Q: The target is a ubiquitin-like domain-containing protein from Euteleostomi.

Target sequence: MQLTVKFLTGEHYAFSVNPSMTVTELKSQIEQKTGVSKCQQKMAVQQNGHTMELEDRRRLSDYNISEQSTVMLVVKEEQPMQIFLKNDKGVTHTYTVHPSETVRNFKEKVQQQERVPIDQQRLVYEGKQLEDGHKLCDYNIQPESTIFLLLRLRGGSSSY

Starting binder sequence: SSLQRMAKAIRENRRRSAKMFRRMIRMFKHLGDRAMHREAKRRLALLFRLAREGLRGIRRSMQ

Folding the sequences together gives this model.
Amino acid sequence: MQLTVKFLTGEHYAFSVNPSMTVTELKSQIEQKTGVSKCQQKMAVQQNGHTMELEDRRRLSDYNISEQSTVMLVVKEEQPMQIFLKNDKGVTHTYTVHPSETVRNFKEKVQQQERVPIDQQRLVYEGKQLEDGHKLCDYNIQPESTIFLLLRLRGGSSSY
Amino acid sequence: SSLQRMAKAIRENRRRSAKMFRRMIRMFKHLGDRAMHREAKRRLALLFRLAREGLRGIRRSMQ
């Protein structure tokens, strides 16, 4: 089915979707078409004069969306946030980051501040290791929360 | 709440977008581009209409 997404600024786009699709998957299609980061997308649908926000983990079917529905998209202003890093020596430092910043870019900041080469960094947030190719907001990192720096063992061989 | 944060996001986006459209209105008036001046005014009016509709729906949902 085709779903219309309308930006607050008046632009609107149509997307081919199915009811089992998650809100996160829809946000990925919007990012591919418009360039707007998933982390900055806030979406709502109006039904019978009432507004429901589309939550990332829910499916479109949870909202009874039809081709007659219009989804409003608001591009959220990204604000920098402060987070804490507890390094391998137990010392805590403050970092200013953007939520849409890549894990790789954050590791570069950590290398500069902590003097730990990127290839030795193991960053852990709430039991999850932060991987290159993702953004900080993909891990739902909150302002003033703590990321832990652990060291990787040296000497793993390269593989293709 | 989630709806309160959405309403805040609407107001912030409206503020930023209105600044942009007002700048465009001044620029195209100065350049004498009547077609683009009229379009920028239309976009500003549309922005406020869409924001009002969104905020009204949120207020209704929070009652």

The structures and binding effects here are all model predictions, and experiments might show something different.

The first candidate swaps the binder's leucine 47 to isoleucine. Leu47, in the second helix, rests against the target's loop residue Leu8. What happens?

A: Predicted affinity is lower, and no reliable binding pose emerges. Isoleucine is just as greasy as leucine but branches closer to the backbone, so the contact with Leu8 may depend on shape. The starting design stays.

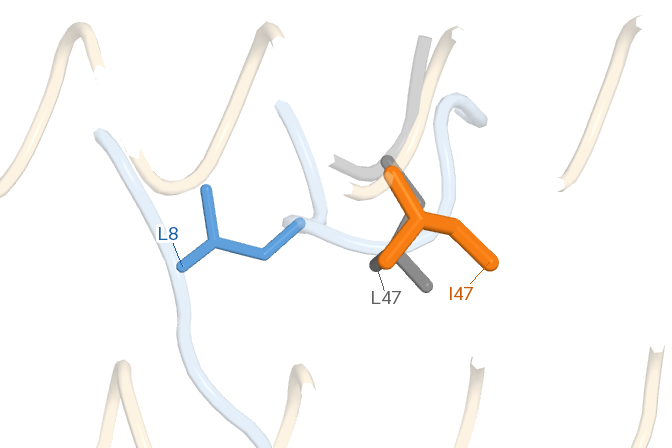
Leucine 47 to isoleucine beside the target's Leu8, with the old side chain gray, the new one orange and target residues blue. In every panel, a dashed line is a polar contact in that particular model; only those that persist from model to model count as bonds in the text.

Q: One helical turn along, the binder's Leu50 lies against the target's Lys6 and Leu8. What does leucine 50 to asparagine do?

A: This swap is predicted to strengthen binding. Asn50 still touches Leu8, and it adds hydrogen bonds to Lys6 and to the backbone of Leu8. A compact amide probably suits a spot where the target offers polar partners that leucine cannot use. This becomes the best design so far.

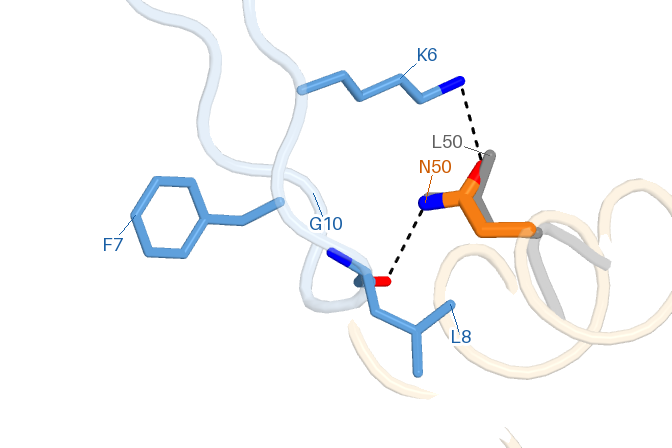
Leucine 50 to asparagine, with the target's Lys6, Phe7, Leu8 and Gly10.

Q: Near the end of that helix, the binder's Ile58 leans on the target's strand residue Thr51. How does isoleucine 58 to valine fare?

A: It brings a large predicted loss, and the binder can no longer be placed with confidence. Valine is shorter by one carbon and may not reach Thr51 as well, though that hardly explains so big a drop. Ile58 stays.

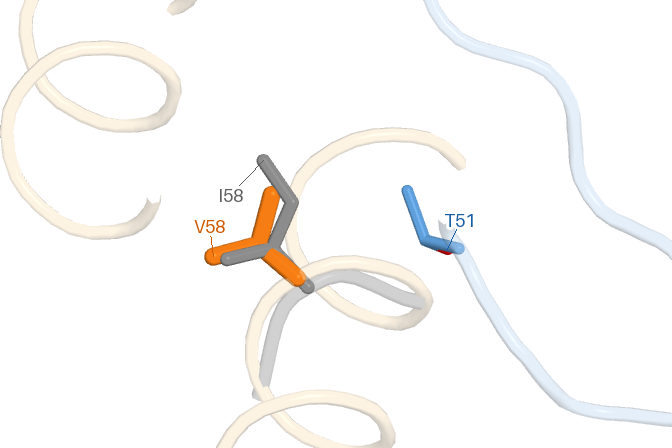
Isoleucine 58 to valine, overlaid on the earlier design's pose, with the target's Thr51.

Q: In the binder's first helix, Phe21 touches the target's loop residue Thr9. What about phenylalanine 21 to tyrosine?

A: Predicted affinity is far lower, with no dependable pose. Tyrosine adds only a hydroxyl to the ring, so the site may lack room or a partner for a polar group. Phe21 is retained.

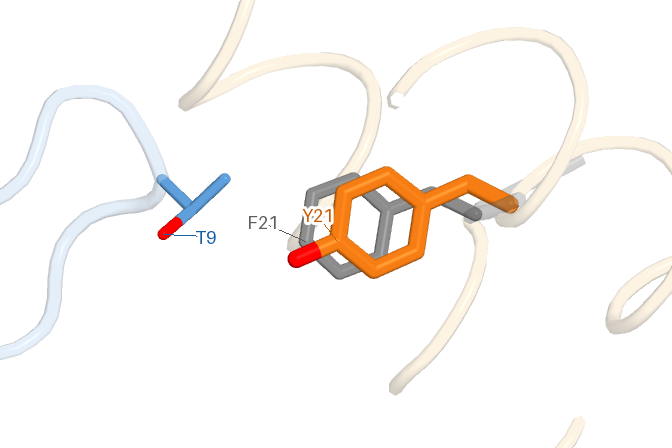
Phenylalanine 21 to tyrosine next to the target's Thr9.

Q: The binder's Asn50 hydrogen-bonds to the target's Lys6 and Leu8 backbone, and also touches Leu8. What comes of asparagine 50 to aspartate?

A: The swap is predicted to destabilize the complex severely, leaving the binding mode uncertain. Aspartate might seem a natural partner for Lys6, but it cannot donate a hydrogen bond as the amide can, and a charge is probably costly to tuck beside Leu8. Asn50 remains.

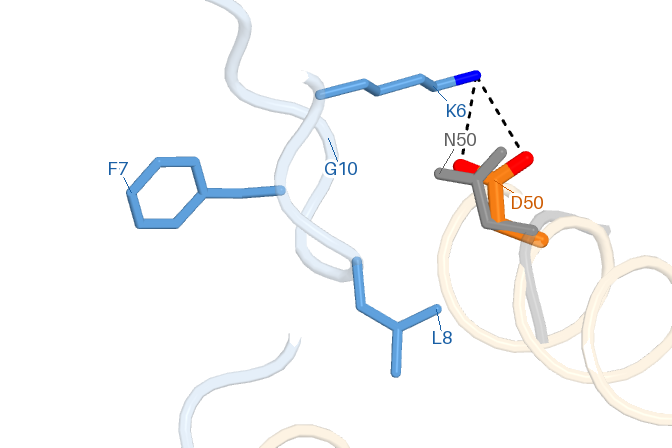
Asparagine 50 to aspartate, with the target's Lys6, Phe7, Leu8 and Gly10.

Q: At the start of the first helix, the binder's Leu3 also contacts the target's Thr51. What is the effect of leucine 3 to isoleucine?

A: It is predicted to diminish binding sharply, and no convincing pose is found. Branching near the backbone could spoil the fit against Thr51 or weaken the helix, but the size of the loss is unexplained. Leu3 stays.

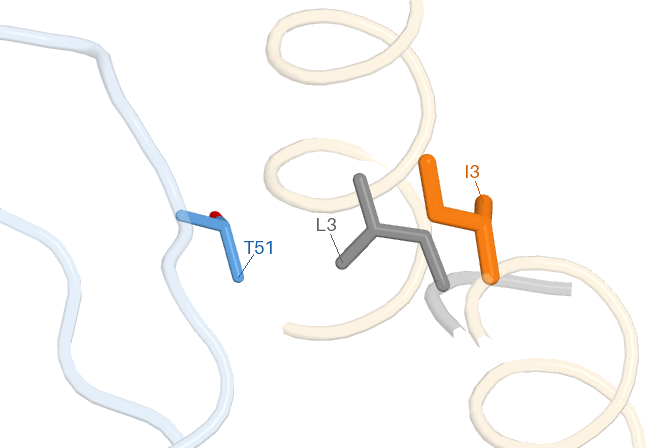
Leucine 3 to isoleucine, overlaid on the earlier design's pose, with the target's Thr51.

Q: The binder's Gly54, within the second helix, only grazes the target's Met72. How does glycine 54 to proline turn out?

A: The predicted loss is large, and the complex has no well-defined arrangement. Proline lacks the backbone hydrogen that a helix needs, so it probably kinks the segment carrying Asn50 and Ile58. The swap is dropped.

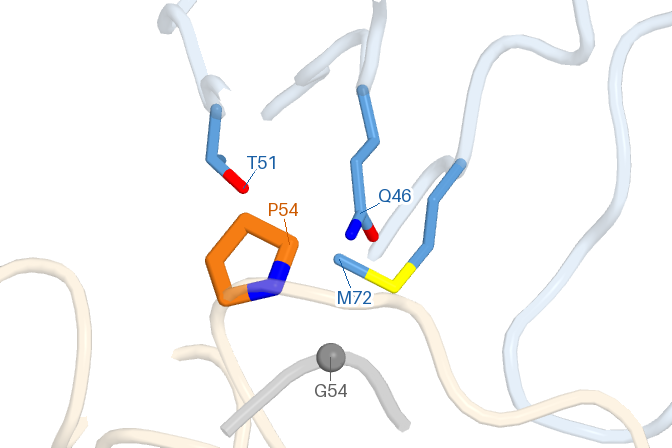
Glycine 54 to proline, overlaid on the earlier design's pose, with the target's Gln46, Thr51 and Met72.

Q: Starting again from that light touch on Met72, what about glycine 54 to tryptophan?

A: Tryptophan is predicted to boost binding. Its rings spread across the target's Ala44, Val45, Gln46, Thr51 and Met72, apparently filling space that glycine leaves empty while keeping the helix intact.

Other contacts shift. The binder's Met6 trades the target's Val74 for Glu53, its Asn50 stops packing against Leu8, and its Gly57 loses a backbone hydrogen bond to Thr51. Carrying both Asn50 and Trp54, this is now the best design so far.

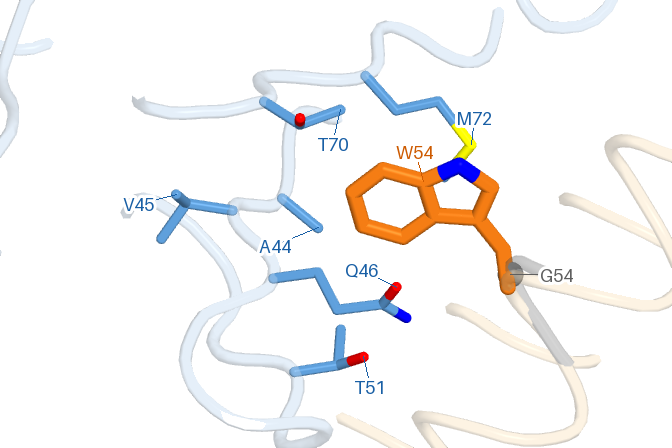
Glycine 54 to tryptophan, with the target's Ala44, Val45, Gln46, Thr51, Thr70 and Met72.

Q: The binder's Arg43, in the second helix, forms a salt bridge with the target's Glu11 and a hydrogen bond to the backbone of Thr9. What follows from arginine 43 to histidine?

A: Predicted binding weakens. His43 keeps the bond to Thr9 but loses the salt bridge. Histidine is shorter and mostly uncharged at neutral pH, so the missing charge pair is the likely cause. Arg43 is kept.

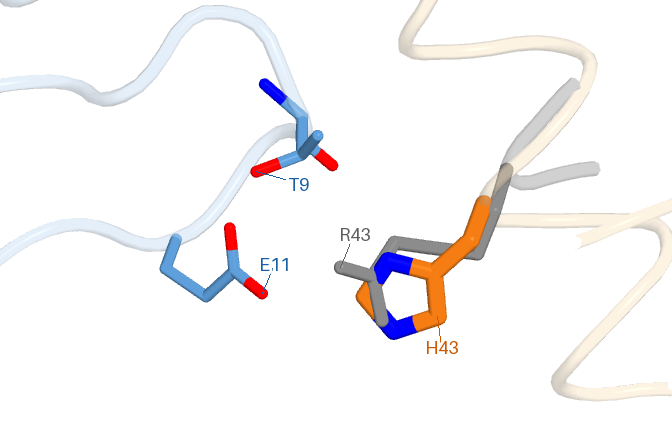
Arginine 43 to histidine, with the target's Thr9 and Glu11.

Q: With Trp54 present, the binder's Asn50 is modelled with just its hydrogen bond to the target's Leu8 backbone. What does asparagine 50 to valine do?

A: Predicted affinity is essentially unchanged. Val50 gives up the hydrogen bond and instead nestles against Lys6 and Leu8. The binder's Trp54 shifts from the target's Ala44 and Val45 to Lys6 and Phe7, its Asn13 picks up Val75, and its Ile10 loses Met72.

Nonpolar contact seems to make up for the lost bond. Taken with leucine and aspartate, this suggests that position 50 prefers something compact and uncharged, whether polar or not. With no clear gain, Asn50 stays.

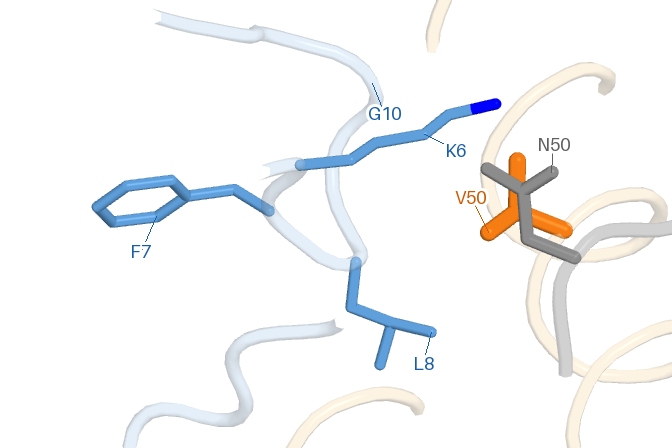
Asparagine 50 to valine, with the target's Lys6, Phe7, Leu8 and Gly10.

Q: The binder's Ile10, in the first helix, sits against the target's Leu8 and Met72. How does isoleucine 10 to aspartate fare?

A: A steep loss is predicted, without a trustworthy pose. Aspartate would put a negative charge against a greasy patch, probably shedding water with nothing to compensate. Ile10 remains.

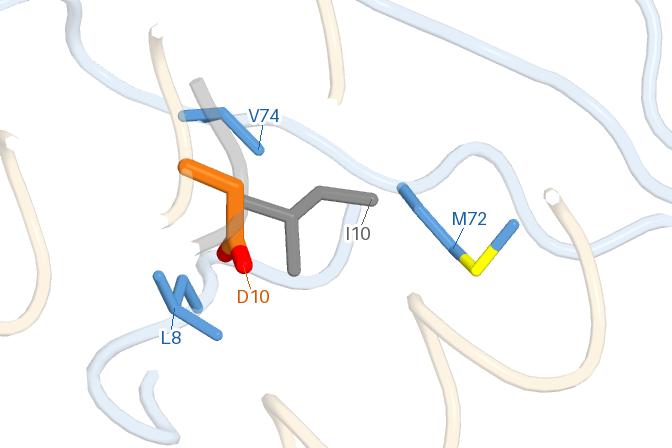
Isoleucine 10 to aspartate, with the target's Leu8, Met72 and Val74.

Q: A turn earlier, the binder's Met6 lies along the target's Lys42, Met43 and Glu53. What about methionine 6 to lysine?

A: This is predicted to weaken binding greatly, and the binder finds no settled position. Although Glu53 offers an opposite charge, lysine would also sit near Lys42 and replace a nonpolar tip with a charged one. Repulsion or burial of that charge could be responsible. Met6 stays.

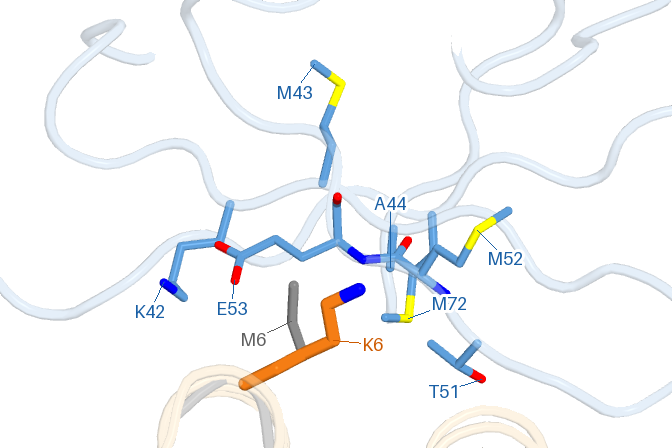
Methionine 6 to lysine, overlaid on the earlier design's pose, with the target's Lys42, Met43, Ala44, Thr51, Met52, Glu53 and Met72.

Q: Returning to the binder's Phe21 and its contact with the target's Thr9, what does phenylalanine 21 to histidine give?

A: It gives lower predicted affinity. His21 still touches Thr9, and the binder's Asn50 regains its packing on Leu8, so the contacts alone do not explain the loss. Tyrosine and histidine both make the ring more polar, which suggests that a purely nonpolar one suits this position. Phe21 is kept.

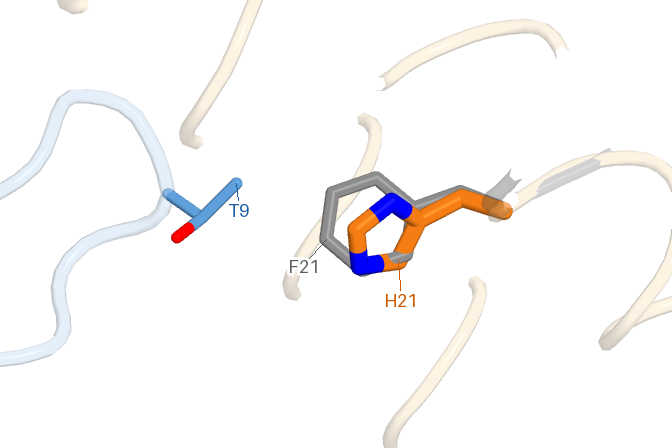
Phenylalanine 21 to histidine next to the target's Thr9.

Q: The binder's Asn13, in the first helix, touches the target's Leu8 and Val74 and hydrogen-bonds to the backbone of Val75. What happens with asparagine 13 to glutamine?

A: The swap is predicted to stabilize the complex. Gln13 keeps those interactions and also packs against Val75. Its extra carbon probably lets it lie further along the target's strand, and glutamine generally suits a helix better than asparagine does.

Elsewhere, the binder's Met6 returns from the target's Glu53 to Val74, its Ile10 loses Met72, and its Trp54 leaves Ala44 while gaining Lys6 and Phe7. Gln13 joins Asn50 and Trp54 in the best design so far.

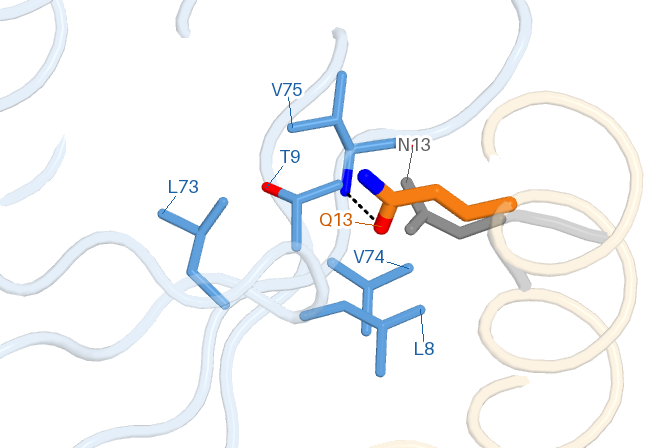
Asparagine 13 to glutamine, with the target's Leu8, Thr9, Leu73, Val74 and Val75.

Q: Near the binder's C-terminus, Ser61 rests on the target's Thr51 and hydrogen-bonds to its backbone. What is the result of serine 61 to tyrosine?

A: Binding is predicted to diminish. Tyr61 loses the hydrogen bond and only brushes Thr51. Serine's hydroxyl sits close to the helix, whereas tyrosine's is probably too far out to reach the same partner. Ser61 stays.

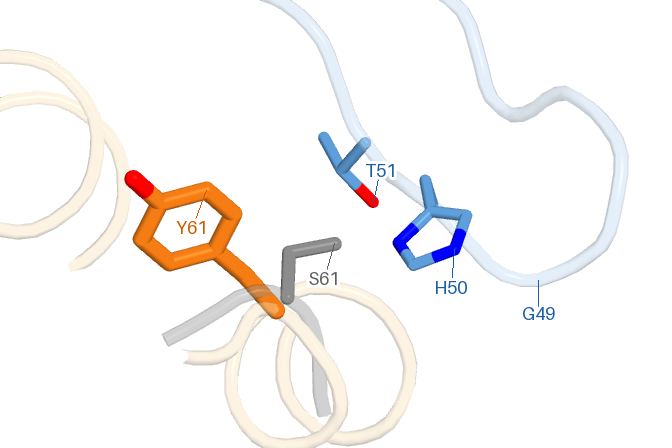
Serine 61 to tyrosine, with the target's Gly49, His50 and Thr51.

Q: The binder's Gly57, in the second helix, is modelled here with a backbone hydrogen bond to the target's Thr51. How about glycine 57 to asparagine?

A: Predicted affinity holds about level. Asn57 touches and hydrogen-bonds to the target's Gln46, but the bond to Thr51 is gone. One polar interaction seems simply to replace another, so Gly57 is retained.

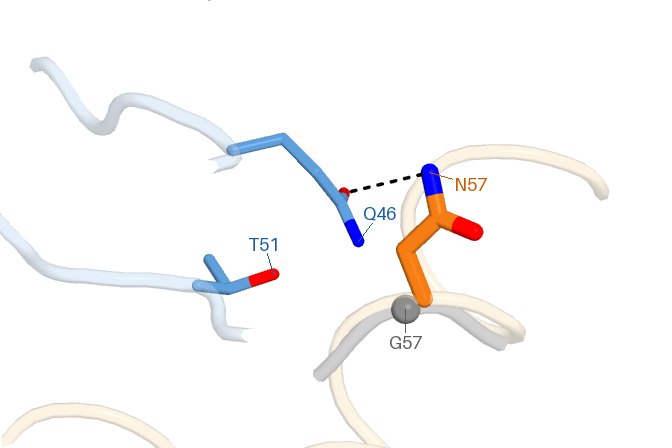
Glycine 57 to asparagine, with the target's Gln46 and Thr51.

Q: Which design is best overall?

A: It combines leucine 50 to asparagine, glycine 54 to tryptophan and asparagine 13 to glutamine. Its predicted affinity is far higher than the starting design's, and its interface is modelled with confidence.

Final binder sequence: SSLQRMAKAIREQRRRSAKMFRRMIRMFKHLGDRAMHREAKRRLALLFRNAREWLRGIRRSMQ

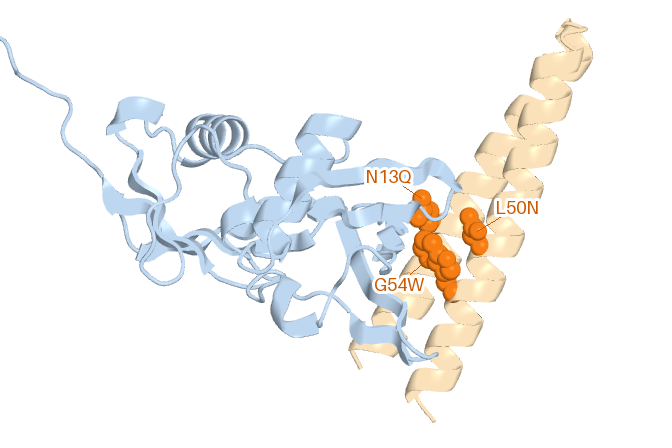
The whole final complex, with the target pale blue, the binder pale orange and side chains that differ from the start as orange spheres.

Q: What does this target want from a binder?

A: The predictions favor nonpolar cover for the target's Leu8, Met72 and Val74, supplied by the binder's Met6, Ile10, Leu47 and a large aromatic at 54. In the final model, Trp54 spans the target's Lys6 to Leu8 and Met72 to Val74. They also favor the binder's Phe21 against the target's Thr9, and its Leu3 and Ile58 against Thr51.

Around that core, the preferred binder residues are glutamine at 13 for the target's Val75, arginine at 43 for Glu11, serine at 61 for the Thr51 backbone, and something compact and uncharged at 50. Position 57 accepts glycine or asparagine. The binder's Ser2 and Arg16 also pair with the target's Glu53 and Glu77, though no swap tests them.

The predictions argue against aspartate at binder positions 10 and 50, lysine at 6, proline at 54, polar rings at 21, histidine at 43 and a bulky ring at 61. Even near matches at 3, 47 and 58 bring predicted losses, so shape appears to matter there as well as greasiness.